# Side-chain swaps in a minibinder against an FCP1 homology domain

One lysine stood out in the binding site: it projected from a target helix to meet a methionine, an aspartate and a tryptophan of the starting binder. The target was an FCP1 homology domain-containing protein from Candidatus Levybacteria, and the binder was a helical protein of 87 residues. Every structure and outcome here came from prediction, with nothing measured at the bench.

Target sequence: MKQKVVLFDIDYTLFNTDVFKETQLKKHSVYDEVYDVLKKLSKIARLAIFSEGETNFQKTKLHRTDIMKYFNEHDIHISKSKIDKLTPVIRKYSYGKLFLVDDKLSILFDAKRMLPKVFTIWMKRGMYAENQKEIKGFKPDFEVKSLKEIVSIIHNS

Starting binder: QEVSSVEEFIELIVFILQMALNGGDDDLQWIYNWLQKQIKQREESGGEDNEGQLAILRLLLRIIEELRRRRRRRRRRRRRRRRRRRR

Predicted complex (target, then binder):
């Protein structure tokens, strides 16, 4: 049996970025379902982070919301450019069943082209997802509006 | 003593810079648009005390605009180099 790996974005996926921005970076919070989902998924999958931004700035989001404990340090991938790091990150987890959760279709599209067996999960939450145009010829494997929906996806795939 | 209003404006500057420098490309775009709205709101309110703040905010907008242009040029160069190597 191949190990299941779930690779999460931070912003608009785990972390409530609108609240953070509205409070001028003063309030760090995750969406309501995140703690329960991470607890359930940690029992059936390896959990990892793939996020864009300055390393300490993004790690602070994980620390202050108390979700850092669900991720090993070597499974936290933060870069100023996701596109530059996509290939090595995807390849690190190609040994298993890899699920990529992201609010941006372009990342999912590029990942699917690099590793056709990757399971792409489009997190349809937040300003980028709401304004996202379709990518011609690409449909993510799954579309969700809440992380609650991914527990069954991961379990049954 | 107007320490709190100066501190609030300094906090606003820090917020703008943190988003522009520490965020990703989408955060840079968001703070550019957000700052434009802040400037427009202050221009429309017409308060005489806004002139100094507006000058600083407009300068920050110009800096952020240049950061956006630099990131667009770097992305175009990377795409052209990747396309040549694949051929």

Each mutant was built on the best design so far, the incumbent, and compared with it. All swaps were in the binder, and residues of the other chain are marked as the target's.

## A20L/G24N

The A20L/G24N mutant was expected to help, and it became the incumbent. G24, in a binder loop, had only grazed target E52 and G53. Asparagine rested against E52 and hydrogen-bonded to its backbone, although L21 lost a backbone hydrogen bond to target K80 and N22 lost hold of target E54. Position 20 on helix 1 had no lasting target contact before or after. The new amide seemed the likelier contributor, but the swaps were not separated.

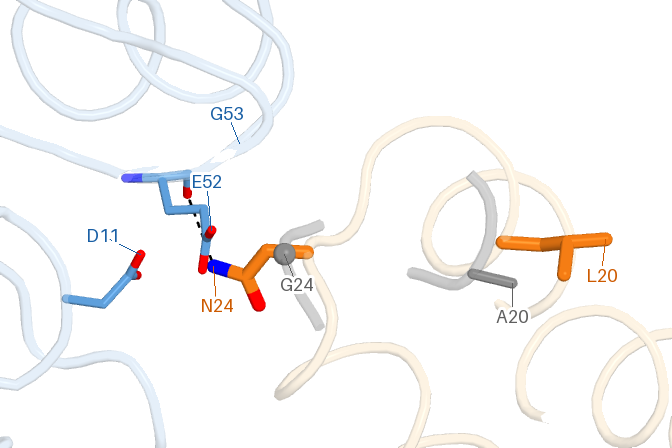
G24N and A20L near target D11, E52 and G53, with old side chains gray, new ones orange and target residues blue. Here and below, any dashes link polar atoms that lie close in one sampled model; the text goes by what most predictions agree on, which may be fewer bonds.

## L12Q/W30Y

L12Q/W30Y was expected to make little difference, so the incumbent stayed. On helix 2, tyrosine lay against target K21 and M127 just as tryptophan had, suggesting that a smaller aromatic ring could cover this patch. Q12 on helix 1 brushed target Q24, where leucine had made no stable contact. Elsewhere, R79 reached target I83.

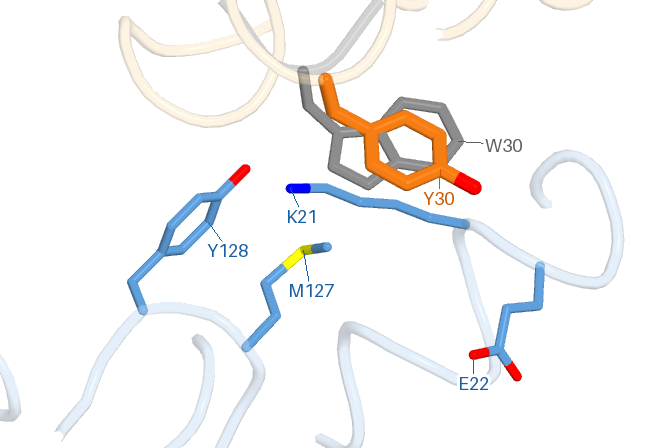
W30Y beside target K21, E22, M127 and Y128.

## E66R/R78S

The prediction for E66R/R78S was neutral, and the mutant was set aside. R78 on helix 3 had leaned on target D84 and formed a salt bridge with it. Serine offered a hydrogen bond instead, apparently an adequate substitute, and R79 gained contact with target I83. The charge reversal at position 66 made no lasting contact with the target.

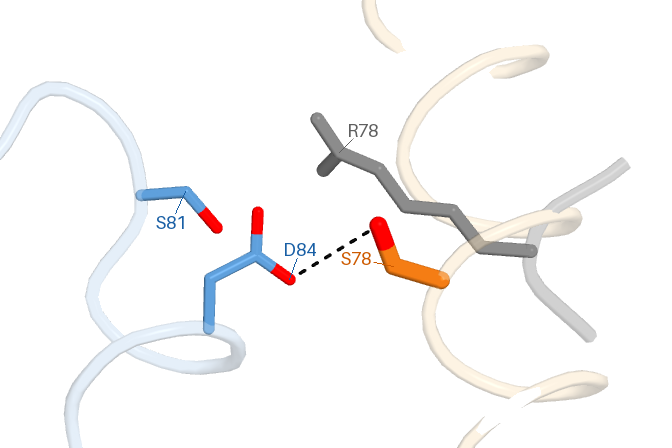
R78S with target S81 and D84.

## D26E/D27H

D26E/D27H was expected to hurt badly and was dropped. At the start of helix 2, D26 had paired with target K104 while touching target Y128 and hydrogen-bonding through the backbone. D27 had paired with target K21. The mutant could not be placed on the target with confidence, so its contacts were unknown. Lengthening one acid and removing the other may have disrupted both salt bridges.

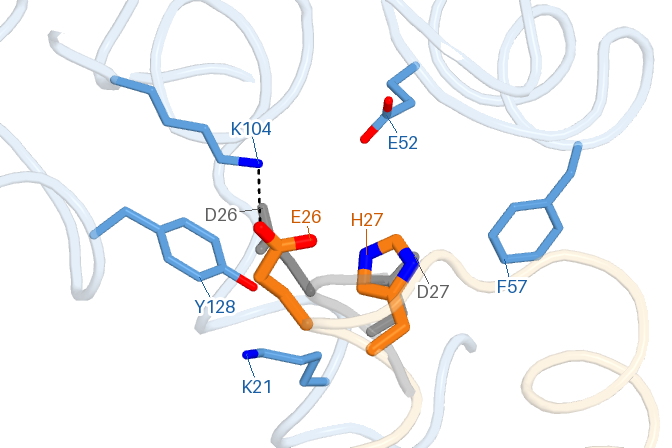
D26E and D27H shown with target K21, E52, F57, K104 and Y128.

## Q18T/R85K

No real change was expected from Q18T/R85K, which left the incumbent in place. Threonine at position 18 on helix 1 preserved glutamine's contact with target L25, plausibly because its methyl group suited a leucine neighbor. Position 85 on helix 3 stayed positive and had no steady partner either way.

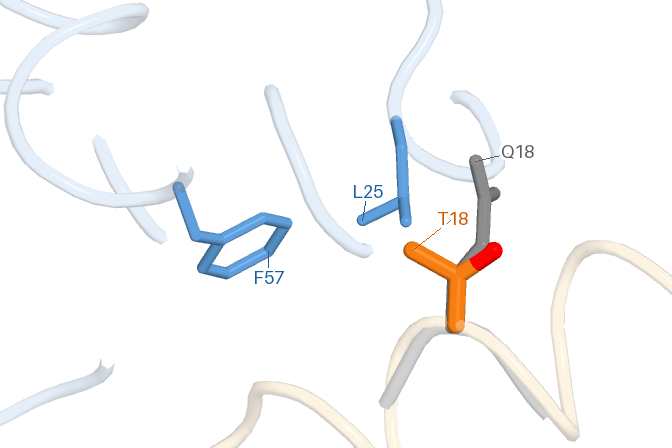
Q18T next to target L25 and F57.

## R78S/R82L

Together, R78S and R82L were expected to help, and both were carried forward. S78 replaced the salt bridge to target D84 with a hydrogen bond and also touched target I83. L82 kept arginine's contact with I83 and added target D110. R75 and R79 settled against I83 too, and D27 against target K21.

Shorter side chains may have let helix 3 fit more snugly around the hydrophobic isoleucine. Since R78S had been neutral alongside E66R, the result pointed to leucine or to the combination.

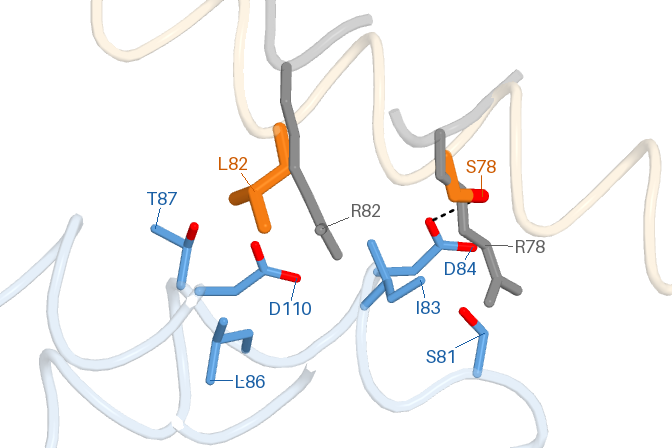
R82L and R78S near target S81, I83, D84, L86, T87 and D110, with the old binder laid onto the new pose.

## D26S/R79D

A large loss was predicted for D26S/R79D, and it was discarded. Serine stayed against target Y128, with a backbone hydrogen bond, but could not replace the salt bridge to target K104. On helix 3, R79 had touched target I83 and paired with target D110; aspartate put a negative charge beside that acid. Binder R75 lost I83, and binder R83 lost target F109 and D110. Either charge change could have been costly.

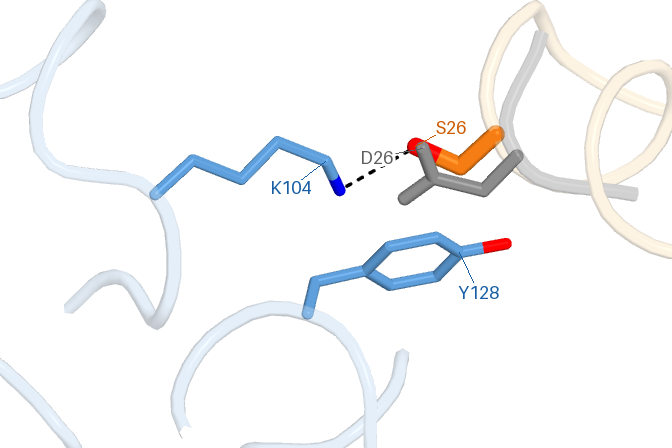
D26S beside target K104 and Y128.

## E11A/N24K

The E11A/N24K pair was expected to hurt and was not kept. Lysine gave up the loop's hydrogen bond to the target E52 backbone and reached target D11, close to the positive charge of target K104. N22 gained hydrogen bonds to target E54 and Q58, while D27 and L82 lost some packing. Binder position 11 had no steady contact in either design, so the lost loop bond and the repulsion were the likelier causes.

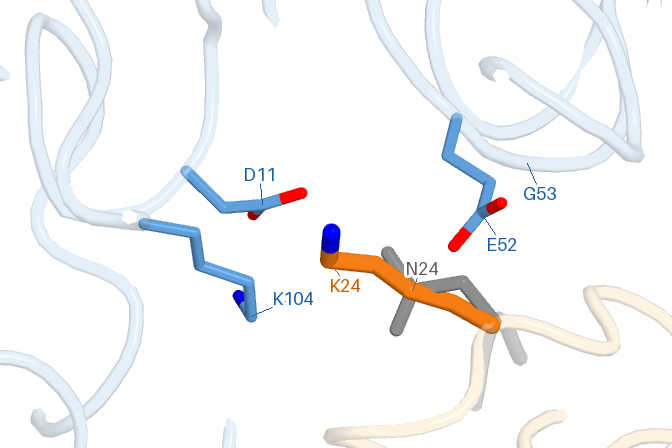
N24K among target D11, E52, G53 and K104.

## W30Y/R79Y

W30Y/R79Y was expected neither to help nor to hurt, and the incumbent held. Y30 again covered target K21 and M127. Y79 kept the contact with target I83 and exchanged arginine's salt bridge to target D110 for a hydrogen bond, so a neutral donor appeared sufficient there. Binder E11 also formed a salt bridge with target K26.

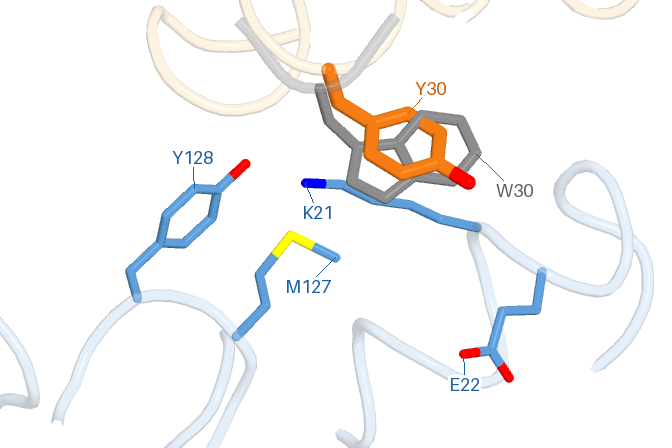
W30Y with target K21, E22, M127 and Y128.

## F15S/M19Y

F15S/M19Y was expected to hurt severely and went no further. On helix 1, serine still touched target Q24 and L25, though with far less nonpolar surface than phenylalanine. Tyrosine kept methionine's partners, target K21 and L25, and added target F20 and F57. N22 gained target E54, while D27 lost its packing against K21.

The extra contacts did not explain the outcome. Losing the ring at position 15, or forcing a rigid one into the space of a flexible methionine, might have.

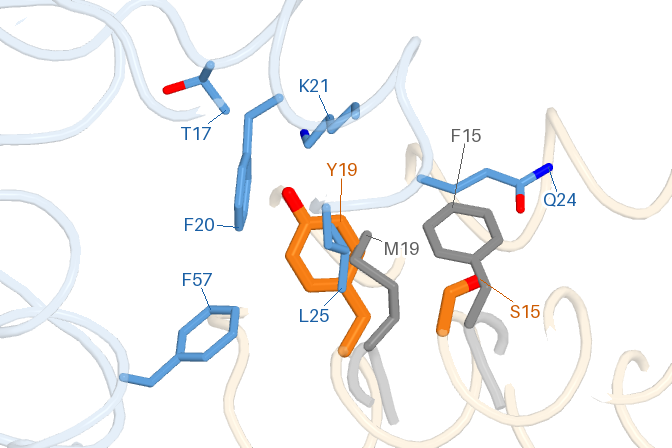
M19Y and F15S near target T17, F20, K21, Q24, L25 and F57.

## D27N/R75K

With D27N/R75K, the swaps were expected to hurt considerably, and neither was retained. Asparagine resembled aspartate in shape but lacked its charge: the salt bridge to target K21 vanished, leaving only glancing contact with K21 and target Y128. K75 on helix 3 left target I83 and skimmed target E52. L82 also lost I83, and binder R83 lost target F109. The broken ion pair was the most obvious suspect.

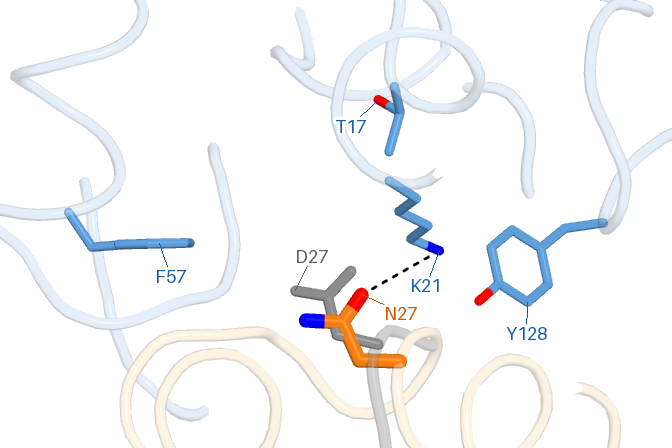
D27N with target T17, K21, F57 and Y128.

## F15Y/N24T

F15Y/N24T was expected to hurt, so the incumbent remained. Y15 kept target Q24 and L25 and added a hydrogen bond to the target K21 backbone. T24 lost the hydrogen bond to target E52 and hardly reached that residue. D27 no longer lay against K21, although binder D25 was relieved of its closeness to the like-charged E52. Threonine may have been too short to do asparagine's job, but a cost from the tyrosine could not be excluded.

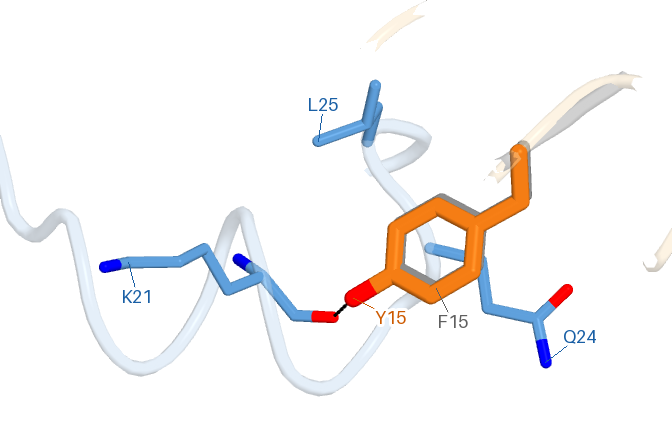
F15Y beside target K21, Q24 and L25.

## R75H/S78T

The R75H/S78T mutant was also expected to hurt and was rejected. Both new helix 3 residues still touched target I83, and T78 retained the hydrogen bond to target D84. The only loss was the contact between L82 and target D110, so the contacts explained little. A ring or an added methyl may have nudged the helix.

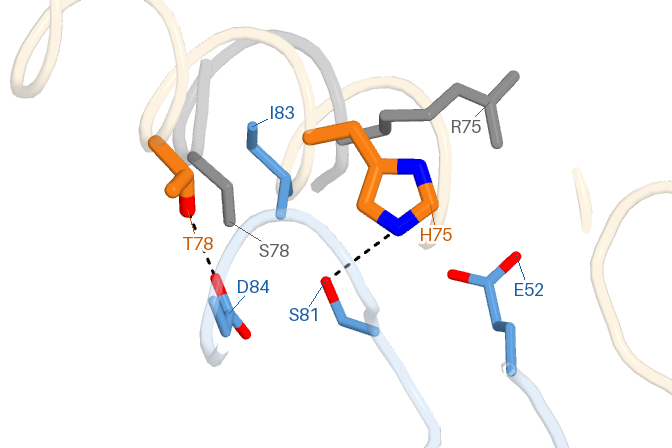
S78T and R75H near target E52, S81, I83 and D84.

## W30Y/E65R

For W30Y/E65R the expected effect was negligible, and it was not adopted. Tyrosine once more matched tryptophan's contacts with target K21 and M127, consistent with either ring lying well against their long aliphatic chains. Position 65 on helix 3 had no persistent target contact with either charge.

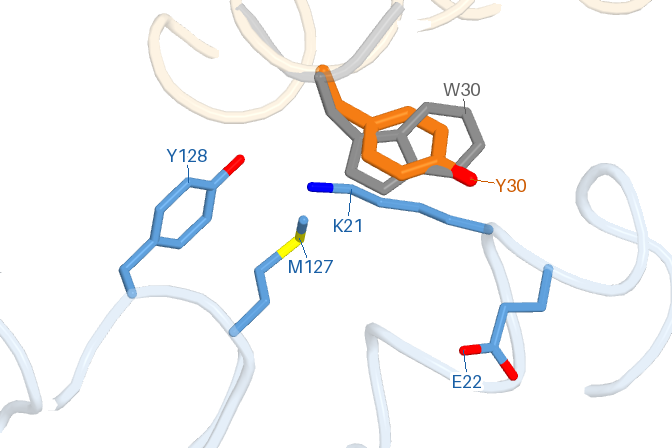
W30Y alongside target K21, E22, M127 and Y128.

## R75K/R86P

R75K/R86P was expected to leave binding about the same, and the incumbent stood. This time K75 stayed on target I83, as arginine had. Proline, next to the binder's C-terminus, removed only a faint contact with target R113. Tolerance of lysine here strengthened the inference that D27N had driven the loss in D27N/R75K.

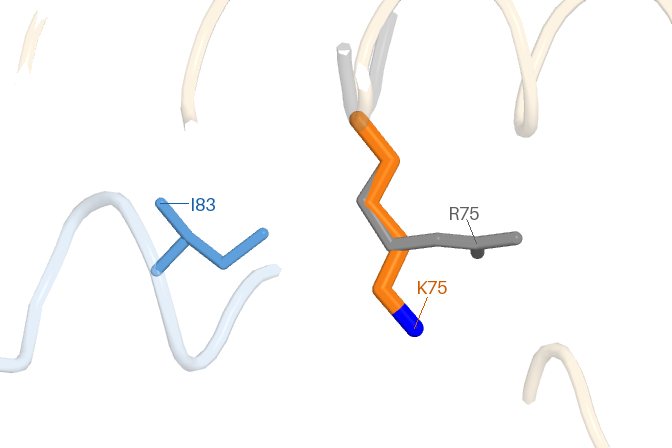
R75K next to target I83.

## Q18N/M19A

Q18N/M19A was expected to do serious harm and was abandoned. Q18 and M19 had both rested on target L25, with M19 also against target K21. No reliable binding arrangement emerged once both were shortened. Because threonine had been tolerated at position 18, the loss of methionine's nonpolar bulk seemed the likelier cause, though asparagine was never tested alone.

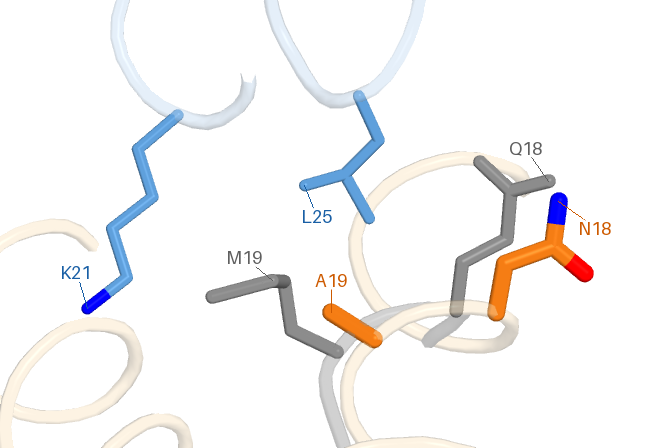
M19A and Q18N shown with target K21 and L25.

## N22F/N24T

The swaps N22F/N24T were expected to hurt and were left behind. F22 on helix 1 kept the contact with target F57 and added target E54. T24 lay against target E52 without the backbone hydrogen bond, and binder D25 was again clear of E52. Every replacement of N24 had lost that bond and fared worse, which supported a role for it, although each came with a second swap.

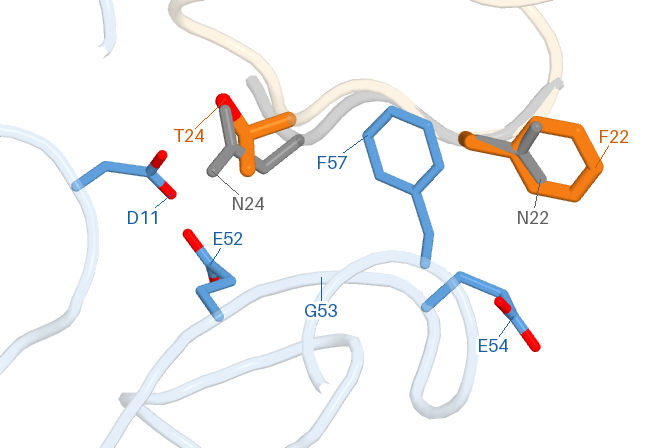
N22F and N24T among target D11, E52, G53, E54 and F57.

## D26N/S78F

D26N/S78F was expected to hurt greatly, and the incumbent was retained. Like serine before it, N26 kept target Y128 and made a backbone hydrogen bond but lost the salt bridge to target K104. F78 touched target I83 yet had no hydroxyl for target D84. L82 lost I83, and binder R83 lost target F109 and D110. The missing charge and a bulky ring displacing helix 3 were both plausible causes.

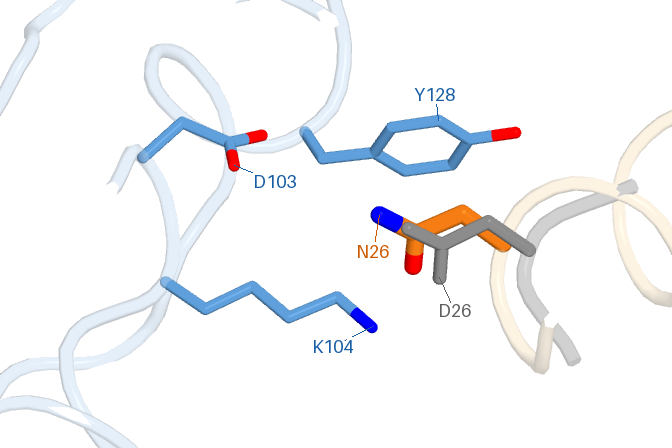
D26N with target D103, K104 and Y128.

## What the target wants from a binder

The best design overall carried A20L/G24N/R78S/R82L. It was expected to bind better than the start, and its interface was predicted with confidence.

Final binder: QEVSSVEEFIELIVFILQMLLNGNDDDLQWIYNWLQKQIKQREESGGEDNEGQLAILRLLLRIIEELRRRRRRRRRRSRRRLRRRRR

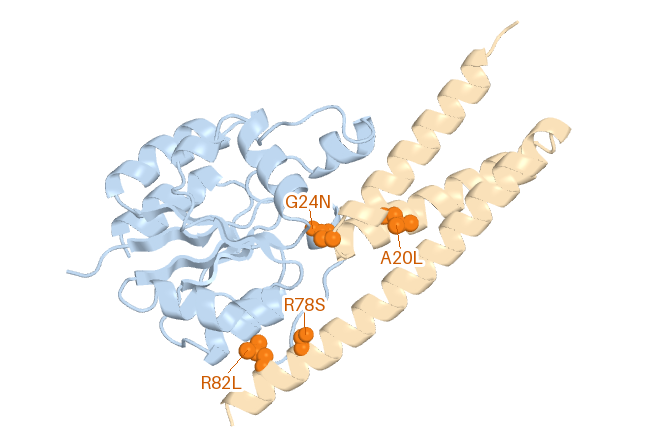
The final complex, with the target pale blue, the binder pale orange and side chains that differ from the start as orange spheres.

The predictions favored aspartates at binder positions 26 and 27, facing target K104 and K21. Every mutant that altered either fared far worse, though no such swap was made alone. Nearby, they favored nonpolar F15 and M19 against target L25, tryptophan or tyrosine at position 30 over target K21 and M127, and asparagine at position 24 to bond with the target E52 backbone.

On helix 3, the favored arrangement surrounded target I83, with serine at position 78 bonding to target D84 and leucine at position 82. Arginine or lysine served at position 75, and arginine or tyrosine at position 79 gave target D110 a partner, as did binder R83.

The changes to avoid, judging from these paired swaps, were neutralizing either aspartate, placing like charges beside target K104 or D110, stripping nonpolar bulk from helix 1, and putting a large ring at position 19 or 78. Swaps at positions with little target contact, such as 65, 66 and 85, brought no predicted gain.